# Reading an antibody interface with a PadR-family protein

The starting design was an antibody Fv placed against helices and neighboring residues of a bacterial target, transcription regulator PadR N-terminal domain-containing protein. Every structure and binding change described here is a computational prediction, not an experimental observation.

Target: MANSMEFDGVLDKMRQELRRGAIVLAVLGQLREEHYGYSLRKALEAQGLPMDEGTLYPLIRRLQTQGLLDSEWRVESNRKKRFYRLNELGRLILTALIDEWQQMNATIQRIVGD

Starting design: VH: QVQLQESGPGLVKPSETLSLTCTVSGFSIDNVGLHWVRQAPGKGLEWLGVIMKSGLSAYNTPFTSRLTISVDTSKNQFSLKLSSVTAADTAVYYCARPDGSPLAHWGQGTLVTVSS VL: EIVLTQSPDFQSVTPKEKVTITCRASQSVGDELHWYQQKPDQSPKLLIKHASTLQSGIPSRFSGSGSGTDFTLTINSLEAEDAATYYCQQSWDYPYTFGQGTKLEIK

Co-folded model of the target and the binder:
Amino acid sequence: MANSMEFDGVLDKMRQELRRGAIVLAVLGQLREEHYGYSLRKALEAQGLPMDEGTLYPLIRRLQTQGLLDSEWRVESNRKKRFYRLNELGRLILTALIDEWQQMNATIQRIVGD
Amino acid sequence: QVQLQESGPGLVKPSETLSLTCTVSGFSIDNVGLHWVRQAPGKGLEWLGVIMKSGLSAYNTPFTSRLTISVDTSKNQFSLKLSSVTAADTAVYYCARPDGSPLAHWGQGTLVTVSS
Amino acid sequence: EIVLTQSPDFQSVTPKEKVTITCRASQSVGDELHWYQQKPDQSPKLLIKHASTLQSGIPSRFSGSGSGTDFTLTINSLEAEDAATYYCQQSWDYPYTFGQGTKLEIK
């Protein structure tokens, strides 16, 4: 399908760029509780952050490869599911990113609120 | 088997720096921090902070200006320094290590008394 | 900072009876709530992790329940060796915080 350079198409691209940084923070925050892939997506959607599997699952894999998650396989309802939770390194990183987000918010408000 | 041992002087004068060491054996997981917790006589438990072997750390808010937690990875030793101490800093000091999230492994604790 | 409030502060109970201790968090901590037992002149000992999972080596008379803000530690058929102070602790956010403690004595 061809891209559109209409006003709405440009706005949608800018929204995606704005959201890309925040998605990592939201996923880390949600993984303070244990989740498998579907339950994590459902929990984020309930918080107002809908996300397809093509975005979420590669992000989970990257966070695990970076050493931020613990995981284990379990059988639940006759299905094998991989459960994830932040490990201690992940929690410390999340705390630092929350501080960075708050500082960035204050800075942006100074720039655009003037 | 993880074992933790606190060591340091039992008596510190007011306004001086309290300095403690925690020696860890059986410690093998890079993503597991060393925590410091204290307990004033007859009082509850107070979390002080955590440090990873990488140096990444977090401190309890009242202590951010006075507390330094550090690691010497070559000796498997963790250190706590608390500056400008008062009688309110008299406590048993514990080092602890989690298994996952909960603090599953604790040292025996060492009493530090702040007195003239 | 997440404040944990335990109830009661103190309880004197008869052996073989059921004891219930509560912990209320000032905000949701999910299941990141753990229970410890501390006897005089000893280090804290982990009893229950993640609200309801019994730590290895802990007698089955201990159990935990709850999620979010309201948590309960239960001791079924209390034994004399259970006289101690009990603490809840959250690992949801830094700083980690403990409840003020519940001292349990045997009549």
């Amino acid at each position: 399908m061809a891209n559109s350079m209409e006003f709405d198409g440009v706005l949608d691209k800018m929204r995606q760029e704005l959201r890309r940084g925040a998605i990592v923070l939201a996923v880390l925050g949600q993984l303070r509780e244990e989740h498998y892939g579907y339950s994590l997506r459902k929990a984020l959607e309930a918080q107002g952050l809908p996300m397809d599997e093509g975005t979420l699952y590669p992000l989970i894999r990257r966070l695990q490869t970076q050493g931020l998650l613990d995981s284990e396989w379990r059988v639940e309802s006759n299905r094998k599911k991989r459960f994830y939770r932040l490990n201690e390194l992940g929690r410390l990183i999340l705390t630092a990113l929350i501080d960075e987000w708050q500082q960035m918010n204050a800075t942006i408000q100074r720039i655009v609120g003037d | 088997q993880v074992q933790l041992q606190e060591s340091g002087p039992g008596l510190v004068k007011p306004s001086e720096t309290l300095s403690l060491t925690c020696t860890v054996s059986g410690f093998s997981i890079d993503n597991v921090g060393l925590h410091w917790v204290r307990q004033a006589p007859g009082k509850g438990l107070e979390w002080l902070g955590v440090i990873m072997k990488s140096g990444l750390s977090a401190y309890n808010t009242p202590f951010t200006s006075r507390l330094t937690i550090s690691v010497d990875t070559s000796k498997n030793q963790f250190s706590l320094k608390l500056s400008s101490v008062t009688a309110a800093d008299t406590a048993v000091y514990y080092c602890a290590r989690p298994d996952g999230s909960p603090l599953a492994h604790w040292g025996q604790g060492t009493l530090v008394t702040v007195s003239s | 900072e997440i404040v944990l409030t335990q109830s009661p502060d103190f309880q004197s109970v008869t052996p073989k009876e059921k004891v219930t201790i509560t912990c209320r968090a000032s905000q949701s901590v999910g299941d990141e709530l753990h229970w410890y037992q501390q006897k005089p002149d000893q280090s804290p000992k982990l009893l229950i992790k993640h609200a309801s999972t019994l730590q290895s080596g802990i007698p089955s008379r201990f159990s935990g329940s709850g999620s979010g803000t309201d948590f309960t530690l239960t001791i079924n058929s209390l034994e004399a060796e259970d006289a101690a102070t009990y603490y809840c602790q959250q690992s949801w956010d830094y700083p980690y915080t403990f409840g003020q403690g519940t001292k349990l004595e045997i009549k």

Binder residues carry H: for the heavy chain or L: for the light, and target residues have no prefix. Numbering is sequential along each chain.

At the outset, the heavy chain met Glu88 with hydrogen bonds from H:His35 and the H:Gly33 backbone. H:Met52 lay across Glu88, Leu89 and Leu92, with H:Leu56 also against Leu92. The light chain paired acids with arginines: L:Asp31 with Arg85, L:Glu32 with Arg85 and Arg91, and L:Asp93 with Arg32. L:Tyr94 rested on Arg91, Leu92 and Thr95.

## Trial 1: H:N31T + H:M52H + H:A58M

Together, these substitutions were predicted to be harmless, and the starting design remained the current lead. H:Thr31 met Asn87 and formed backbone hydrogen bonds with Glu88 and Leu89, while H:Met58 reached Leu92 and Thr95; both original residues had only grazed the target. H:His52, however, kept only Leu89 of methionine's partners, so gains and losses may have cancelled.

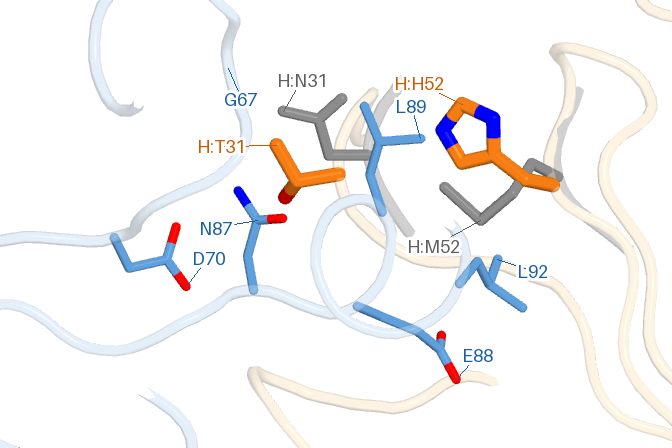
H:N31T and H:M52H near Asn87, Glu88, Leu89 and Leu92, with old side chains gray, new ones orange and target residues blue. Throughout, dashed lines are the polar contacts of just the one model drawn; the text goes by what most predictions agree on, which may be fewer bonds.

## Trial 2: H:G100S + H:S101P + L:W92Y

This combination was predicted to be helpful and became the current lead. H:Ser100 hydrogen-bonded to Asp70, where glycine had made no steady contact. H:Pro101, like the serine before it, only brushed Arg91. L:Tyr92 stayed against Arg32 but lost tryptophan's Glu33 contact and backbone bond to Arg91. The Asp70 bond is a plausible cause, though no substitution was isolated here.

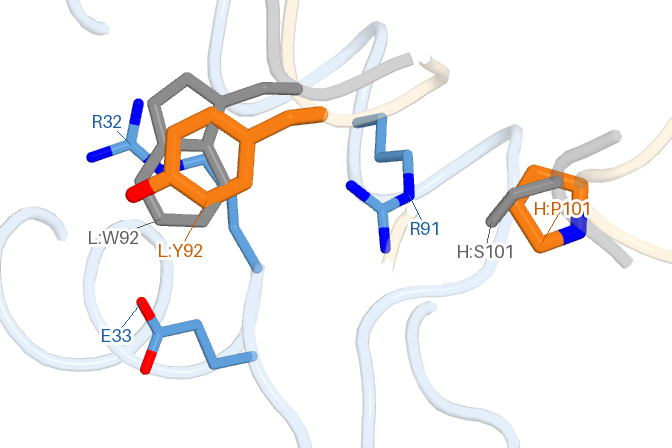
L:W92Y and H:S101P with Arg32, Glu33 and Arg91.

## Trial 3: H:H35N

H:H35N was predicted to be harmless and was not kept. Asparagine preserved the hydrogen bond to Glu88 without histidine's packing, suggesting that the bond mattered more than the ring.

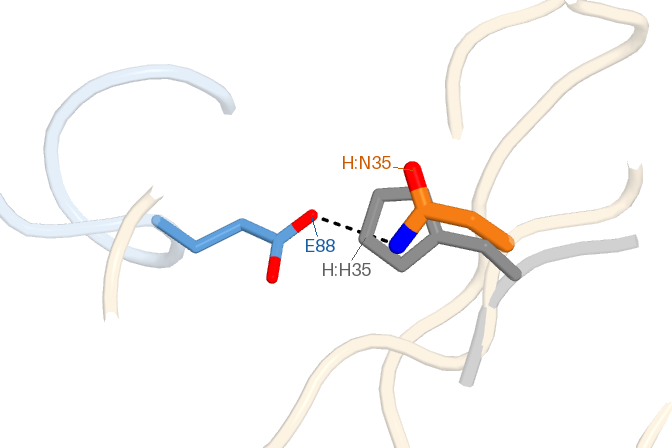
H:H35N beside Glu88.

## Trial 4: L:H50E

The prediction for L:H50E was harmful. Histidine had lain against Arg85, whereas glutamate hardly reached it and formed no salt bridge. With L:Asp31 and L:Glu32 already serving that arginine, another acid probably offered too little to repay the lost packing.

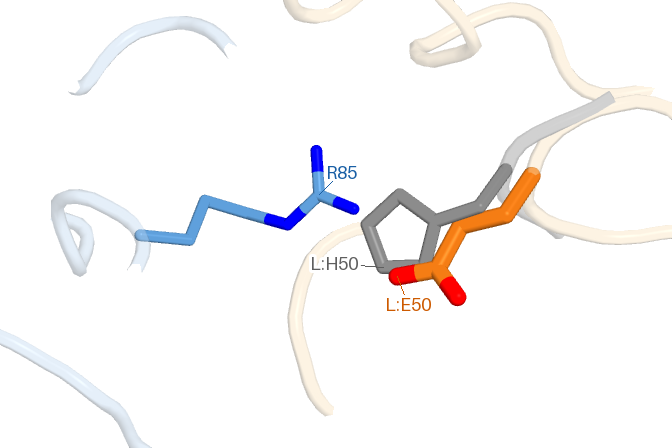
L:H50E beside Arg85.

## Trial 5: H:L56M

Methionine here was predicted to be harmless, leaving the current lead unchanged. It covered Leu92 and Ile93 just as leucine had, consistent with one hydrophobic side chain standing in for another of similar size.

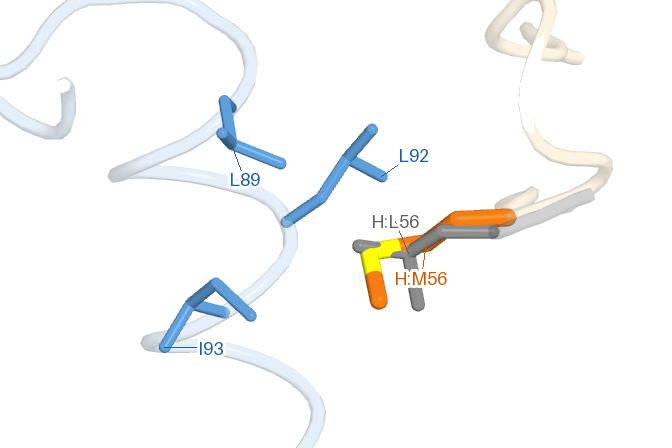
H:L56M with Leu89, Leu92 and Ile93.

## Trial 6: H:L56S

Serine at the same position was predicted to be harmful. Short and polar, it lost Ile93 and scarcely met Leu92. Read alongside methionine, this suggests that the position needed enough nonpolar bulk to cover the patch.

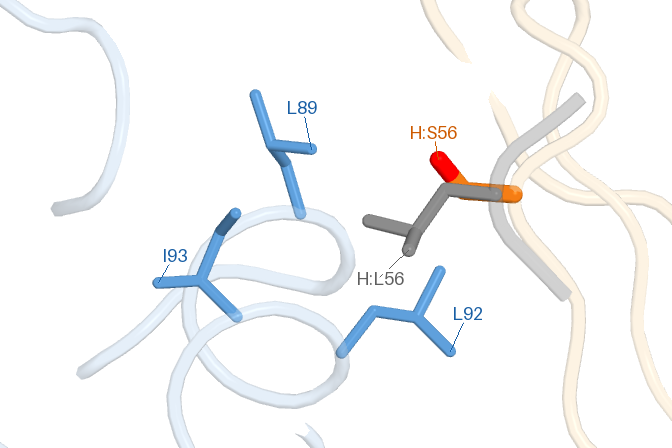
H:L56S with Leu89, Leu92 and Ile93.

## Trial 7: L:Y96R

L:Y96R was predicted to be helpful and was carried forward. Tyrosine had only skimmed Glu88, but arginine formed a salt bridge with it. H:Val50 also settled against Glu88, and L:Tyr94 gained a hydrogen bond to it. These gains apparently outweighed the cost of placing a positive charge near Arg91.

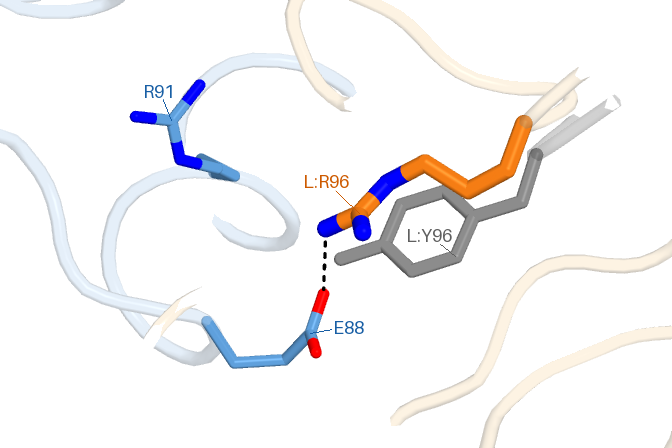
L:Y96R with Glu88 and Arg91.

## Trial 8: H:V50R + H:M52R + H:A58M

This set was predicted to be very harmful. The variant could not be placed reliably on the target, so its contacts are unknown. H:Val50 and H:Met52 had fitted against Glu88 and Leu92, and long, charged arginines may have been hard to bury there, even beside an acid.

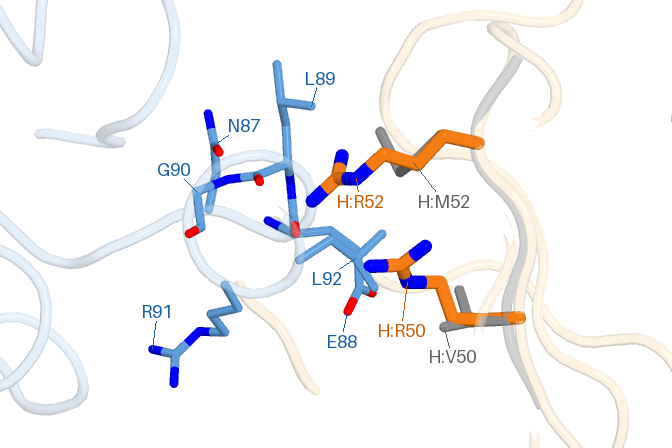
H:M52R and H:V50R, overlaid on the current lead's pose, near Glu88, Leu89, Arg91 and Leu92.

## Trial 9: L:Y94D

On its own, L:Y94D was predicted to be very harmful. Tyrosine had hydrogen-bonded to Glu88 while lying against Arg91 and Leu92. Aspartate traded all of this for a hydrogen bond to Thr95, and H:Pro98 replaced H:Val50 in packing against Glu88. Losing the ring and bringing negative charge toward Glu88 probably both hurt.

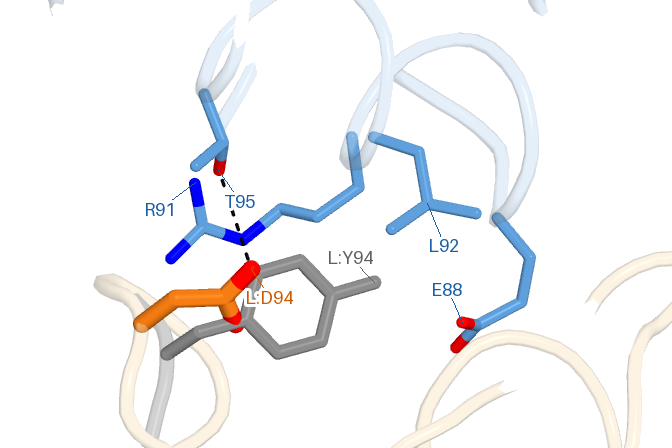
L:Y94D with Glu88, Arg91, Leu92 and Thr95.

## Trial 10: L:S91A + L:Y92W + L:R96Y

These substitutions were jointly predicted to be harmful. L:Ala91 retained the backbone bond to Arg91, which needs no hydroxyl. L:Trp92 regained Glu33 but lacked the hydrogen bond tyrosine now made to Arg32. Glu88 lost its L:Arg96 salt bridge and its contacts with H:Val50 and L:Tyr94, and renewed contacts from H:Gly33 and H:His35 apparently did not compensate.

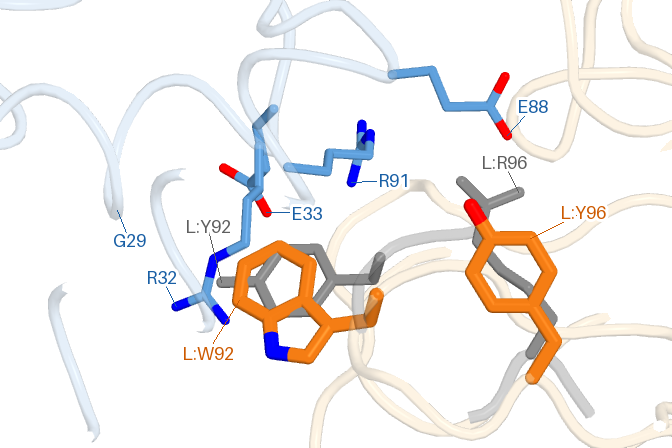
L:Y92W and L:R96Y with Arg32, Glu33, Glu88 and Arg91.

## Trial 11: H:V50K + H:L56Y + H:A58F

The predicted effect was very harmful, and no dependable binding arrangement emerged. Lysine put a charge where valine had met Glu88 and Leu92, and the new rings may have crowded Leu92. Trial 8 also made H:Val50 basic, but neither trial isolated that change.

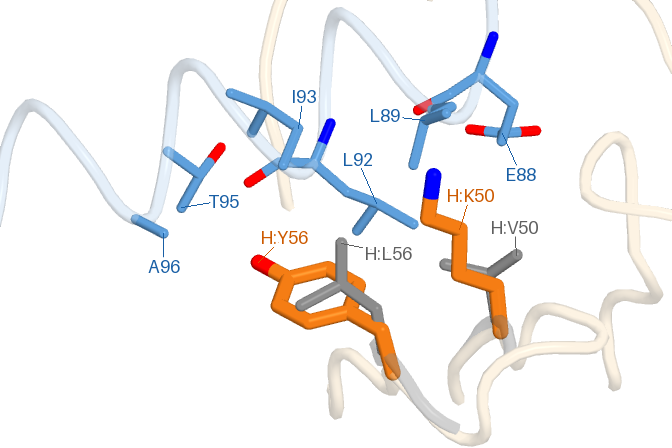
H:L56Y and H:V50K, overlaid on the current lead's pose, near Glu88, Leu89, Leu92 and Ile93.

## Trial 12: H:P101S + L:Y92W + L:R96Y

Restoring these starting residues was predicted to be very harmful. As in trial 10, the Glu88 salt bridge and the Arg32 hydrogen bond disappeared, which likely contributed. H:Ser101, like the proline it replaced, made only glancing contact, so the contacts do not explain why this loss was larger.

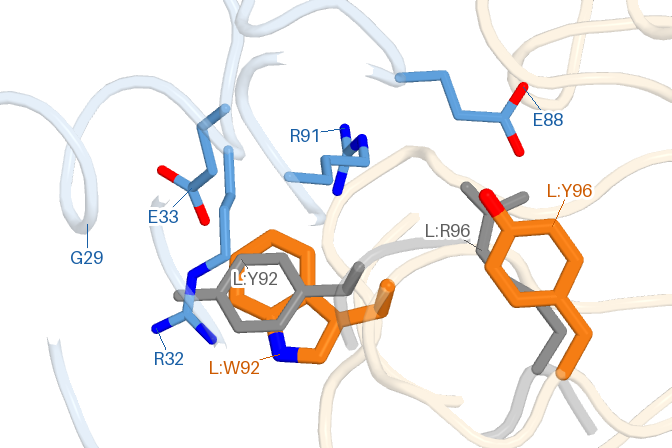
L:Y92W and L:R96Y near Arg32, Glu33, Glu88 and Arg91.

## Trial 13: H:M52V

H:M52V was predicted to be harmless and was not adopted. Valine still covered Glu88, Leu89 and Leu92, so methionine's length seemed dispensable. Extra packing elsewhere, including H:Asn31 against Leu89, brought no clear benefit.

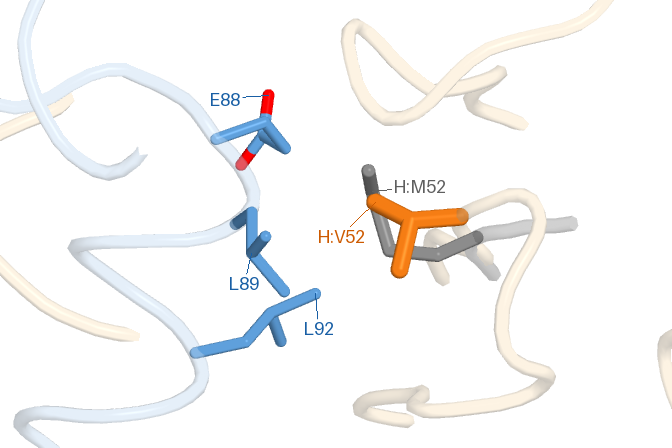
H:M52V with Glu88, Leu89 and Leu92.

## Trial 14: H:I29L

Exchanging these isomers was predicted to be harmless, and the current lead stood. Neither residue steadily touched the target, although L:Tyr92 picked up a backbone bond to Arg91.

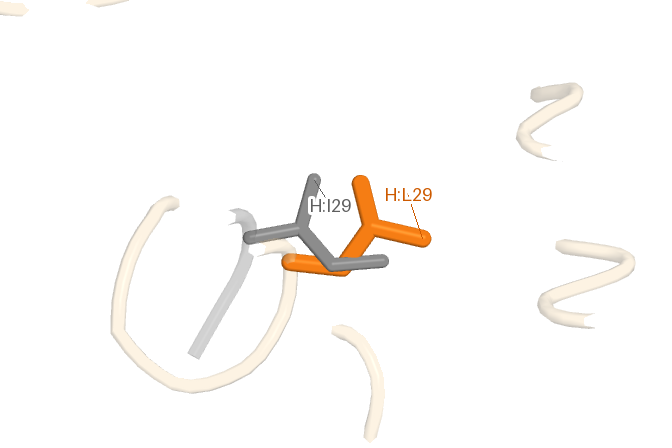
H:I29L, with no target residue near enough to draw.

## Trial 15: H:L56F + L:G30K + L:Y94P

This trio was predicted to be very harmful. H:Phe56 added contact with Leu89, L:Lys30 reached Glu33, and L:Pro94 remained against Arg91 and Leu92. Proline, however, could not make tyrosine's hydrogen bond to Glu88. H:His35 lost its bond to Glu88 too, and L:Asp31 lost its salt bridge with Arg85. Added packing seemingly could not replace these polar pairings.

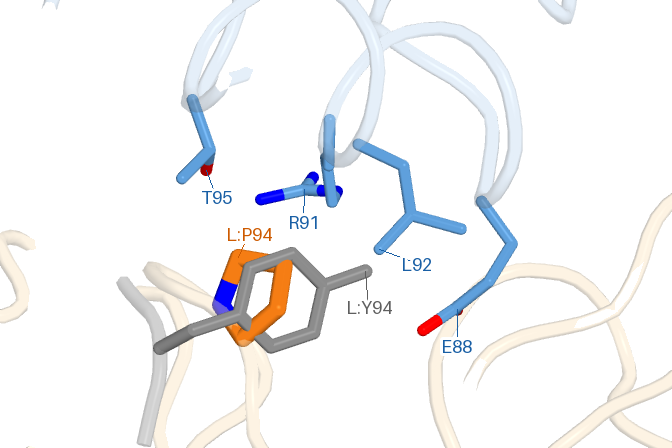
L:Y94P with Glu88, Arg91, Leu92 and Thr95.

## Trial 16: H:P98S

H:P98S was predicted to be helpful and joined the current lead. Proline, which has no hydrogen-bond donor, had barely met Glu88. Serine bonded to it, and H:Pro101 now rested against Arg91. A carboxylate can accept several hydrogen bonds, so another donor probably helped replace the water it sheds on binding.

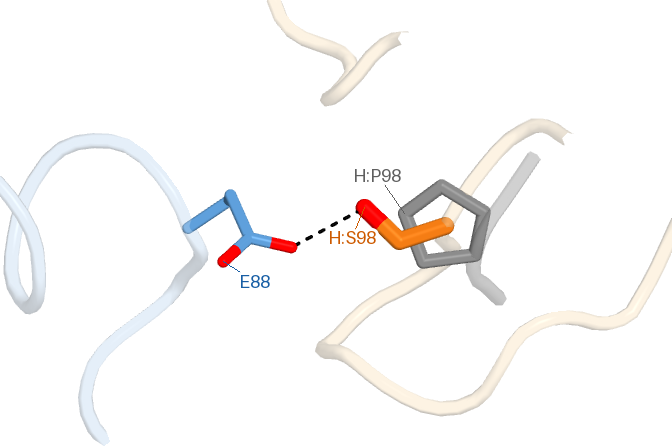
H:P98S beside Glu88.

## Trial 17: H:P101S

Taken alone, H:P101S was predicted to be harmless, and proline stayed. Serine loosened the contact with Arg91 at no evident cost, suggesting that this position was not the main driver in trials 2 and 12, although the surrounding sequence differed.

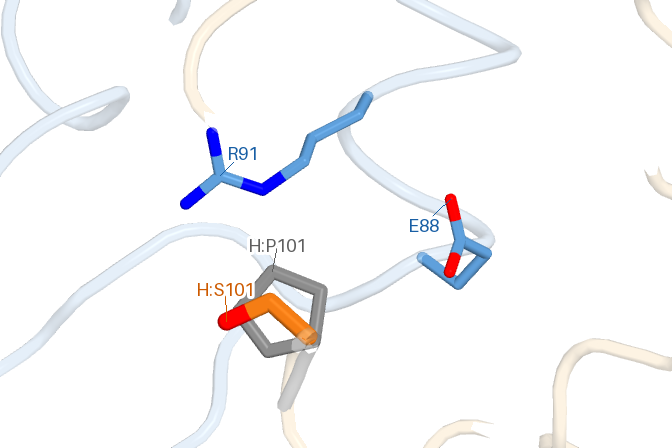
H:P101S with Glu88 and Arg91.

## The final design and what the target wants

The best design came from trial 16. It carried H:P98S + H:G100S + H:S101P + L:W92Y + L:Y96R and was predicted to bind far better than the start, with a confidently modelled interface.

Final design: VH: QVQLQESGPGLVKPSETLSLTCTVSGFSIDNVGLHWVRQAPGKGLEWLGVIMKSGLSAYNTPFTSRLTISVDTSKNQFSLKLSSVTAADTAVYYCARSDSPPLAHWGQGTLVTVSS VL: EIVLTQSPDFQSVTPKEKVTITCRASQSVGDELHWYQQKPDQSPKLLIKHASTLQSGIPSRFSGSGSGTDFTLTINSLEAEDAATYYCQQSYDYPRTFGQGTKLEIK

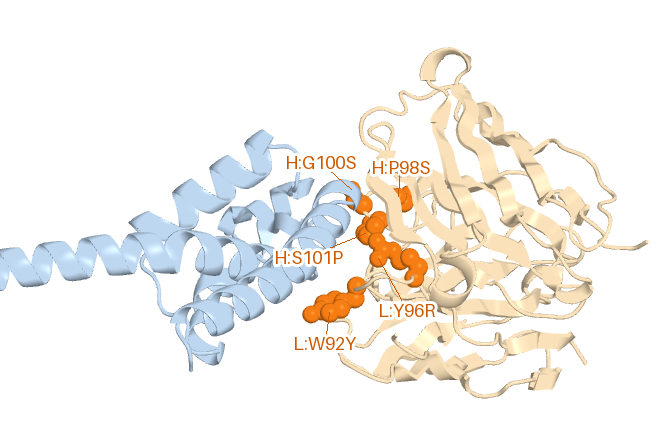
The final complex, with the target pale blue, the binder pale orange and side chains that differ from the start as orange spheres.

Above all, the predictions favor surrounding Glu88 with complementary partners: arginine at L:96, serine at H:98, a donor such as histidine or asparagine at H:35, and tyrosine at L:94, whose ring also covers Arg91 and Leu92. For the neighboring Leu89 and Leu92 patch, they favor moderate hydrophobic side chains: valine at H:50, methionine or valine at H:52, and leucine or methionine at H:56.

At the edges, the favored design holds histidine at L:50 against Arg85. Serine at H:100 bonds to Asp70 and tyrosine at L:92 to Arg32, though neither was tested alone. The acids at L:31, L:32 and L:93 pair with target arginines but were never varied.

The predictions argue against acids at L:50 or L:94, a small polar residue at H:56, and combinations that put long basic side chains against the leucine patch or strip Glu88 of its polar partners.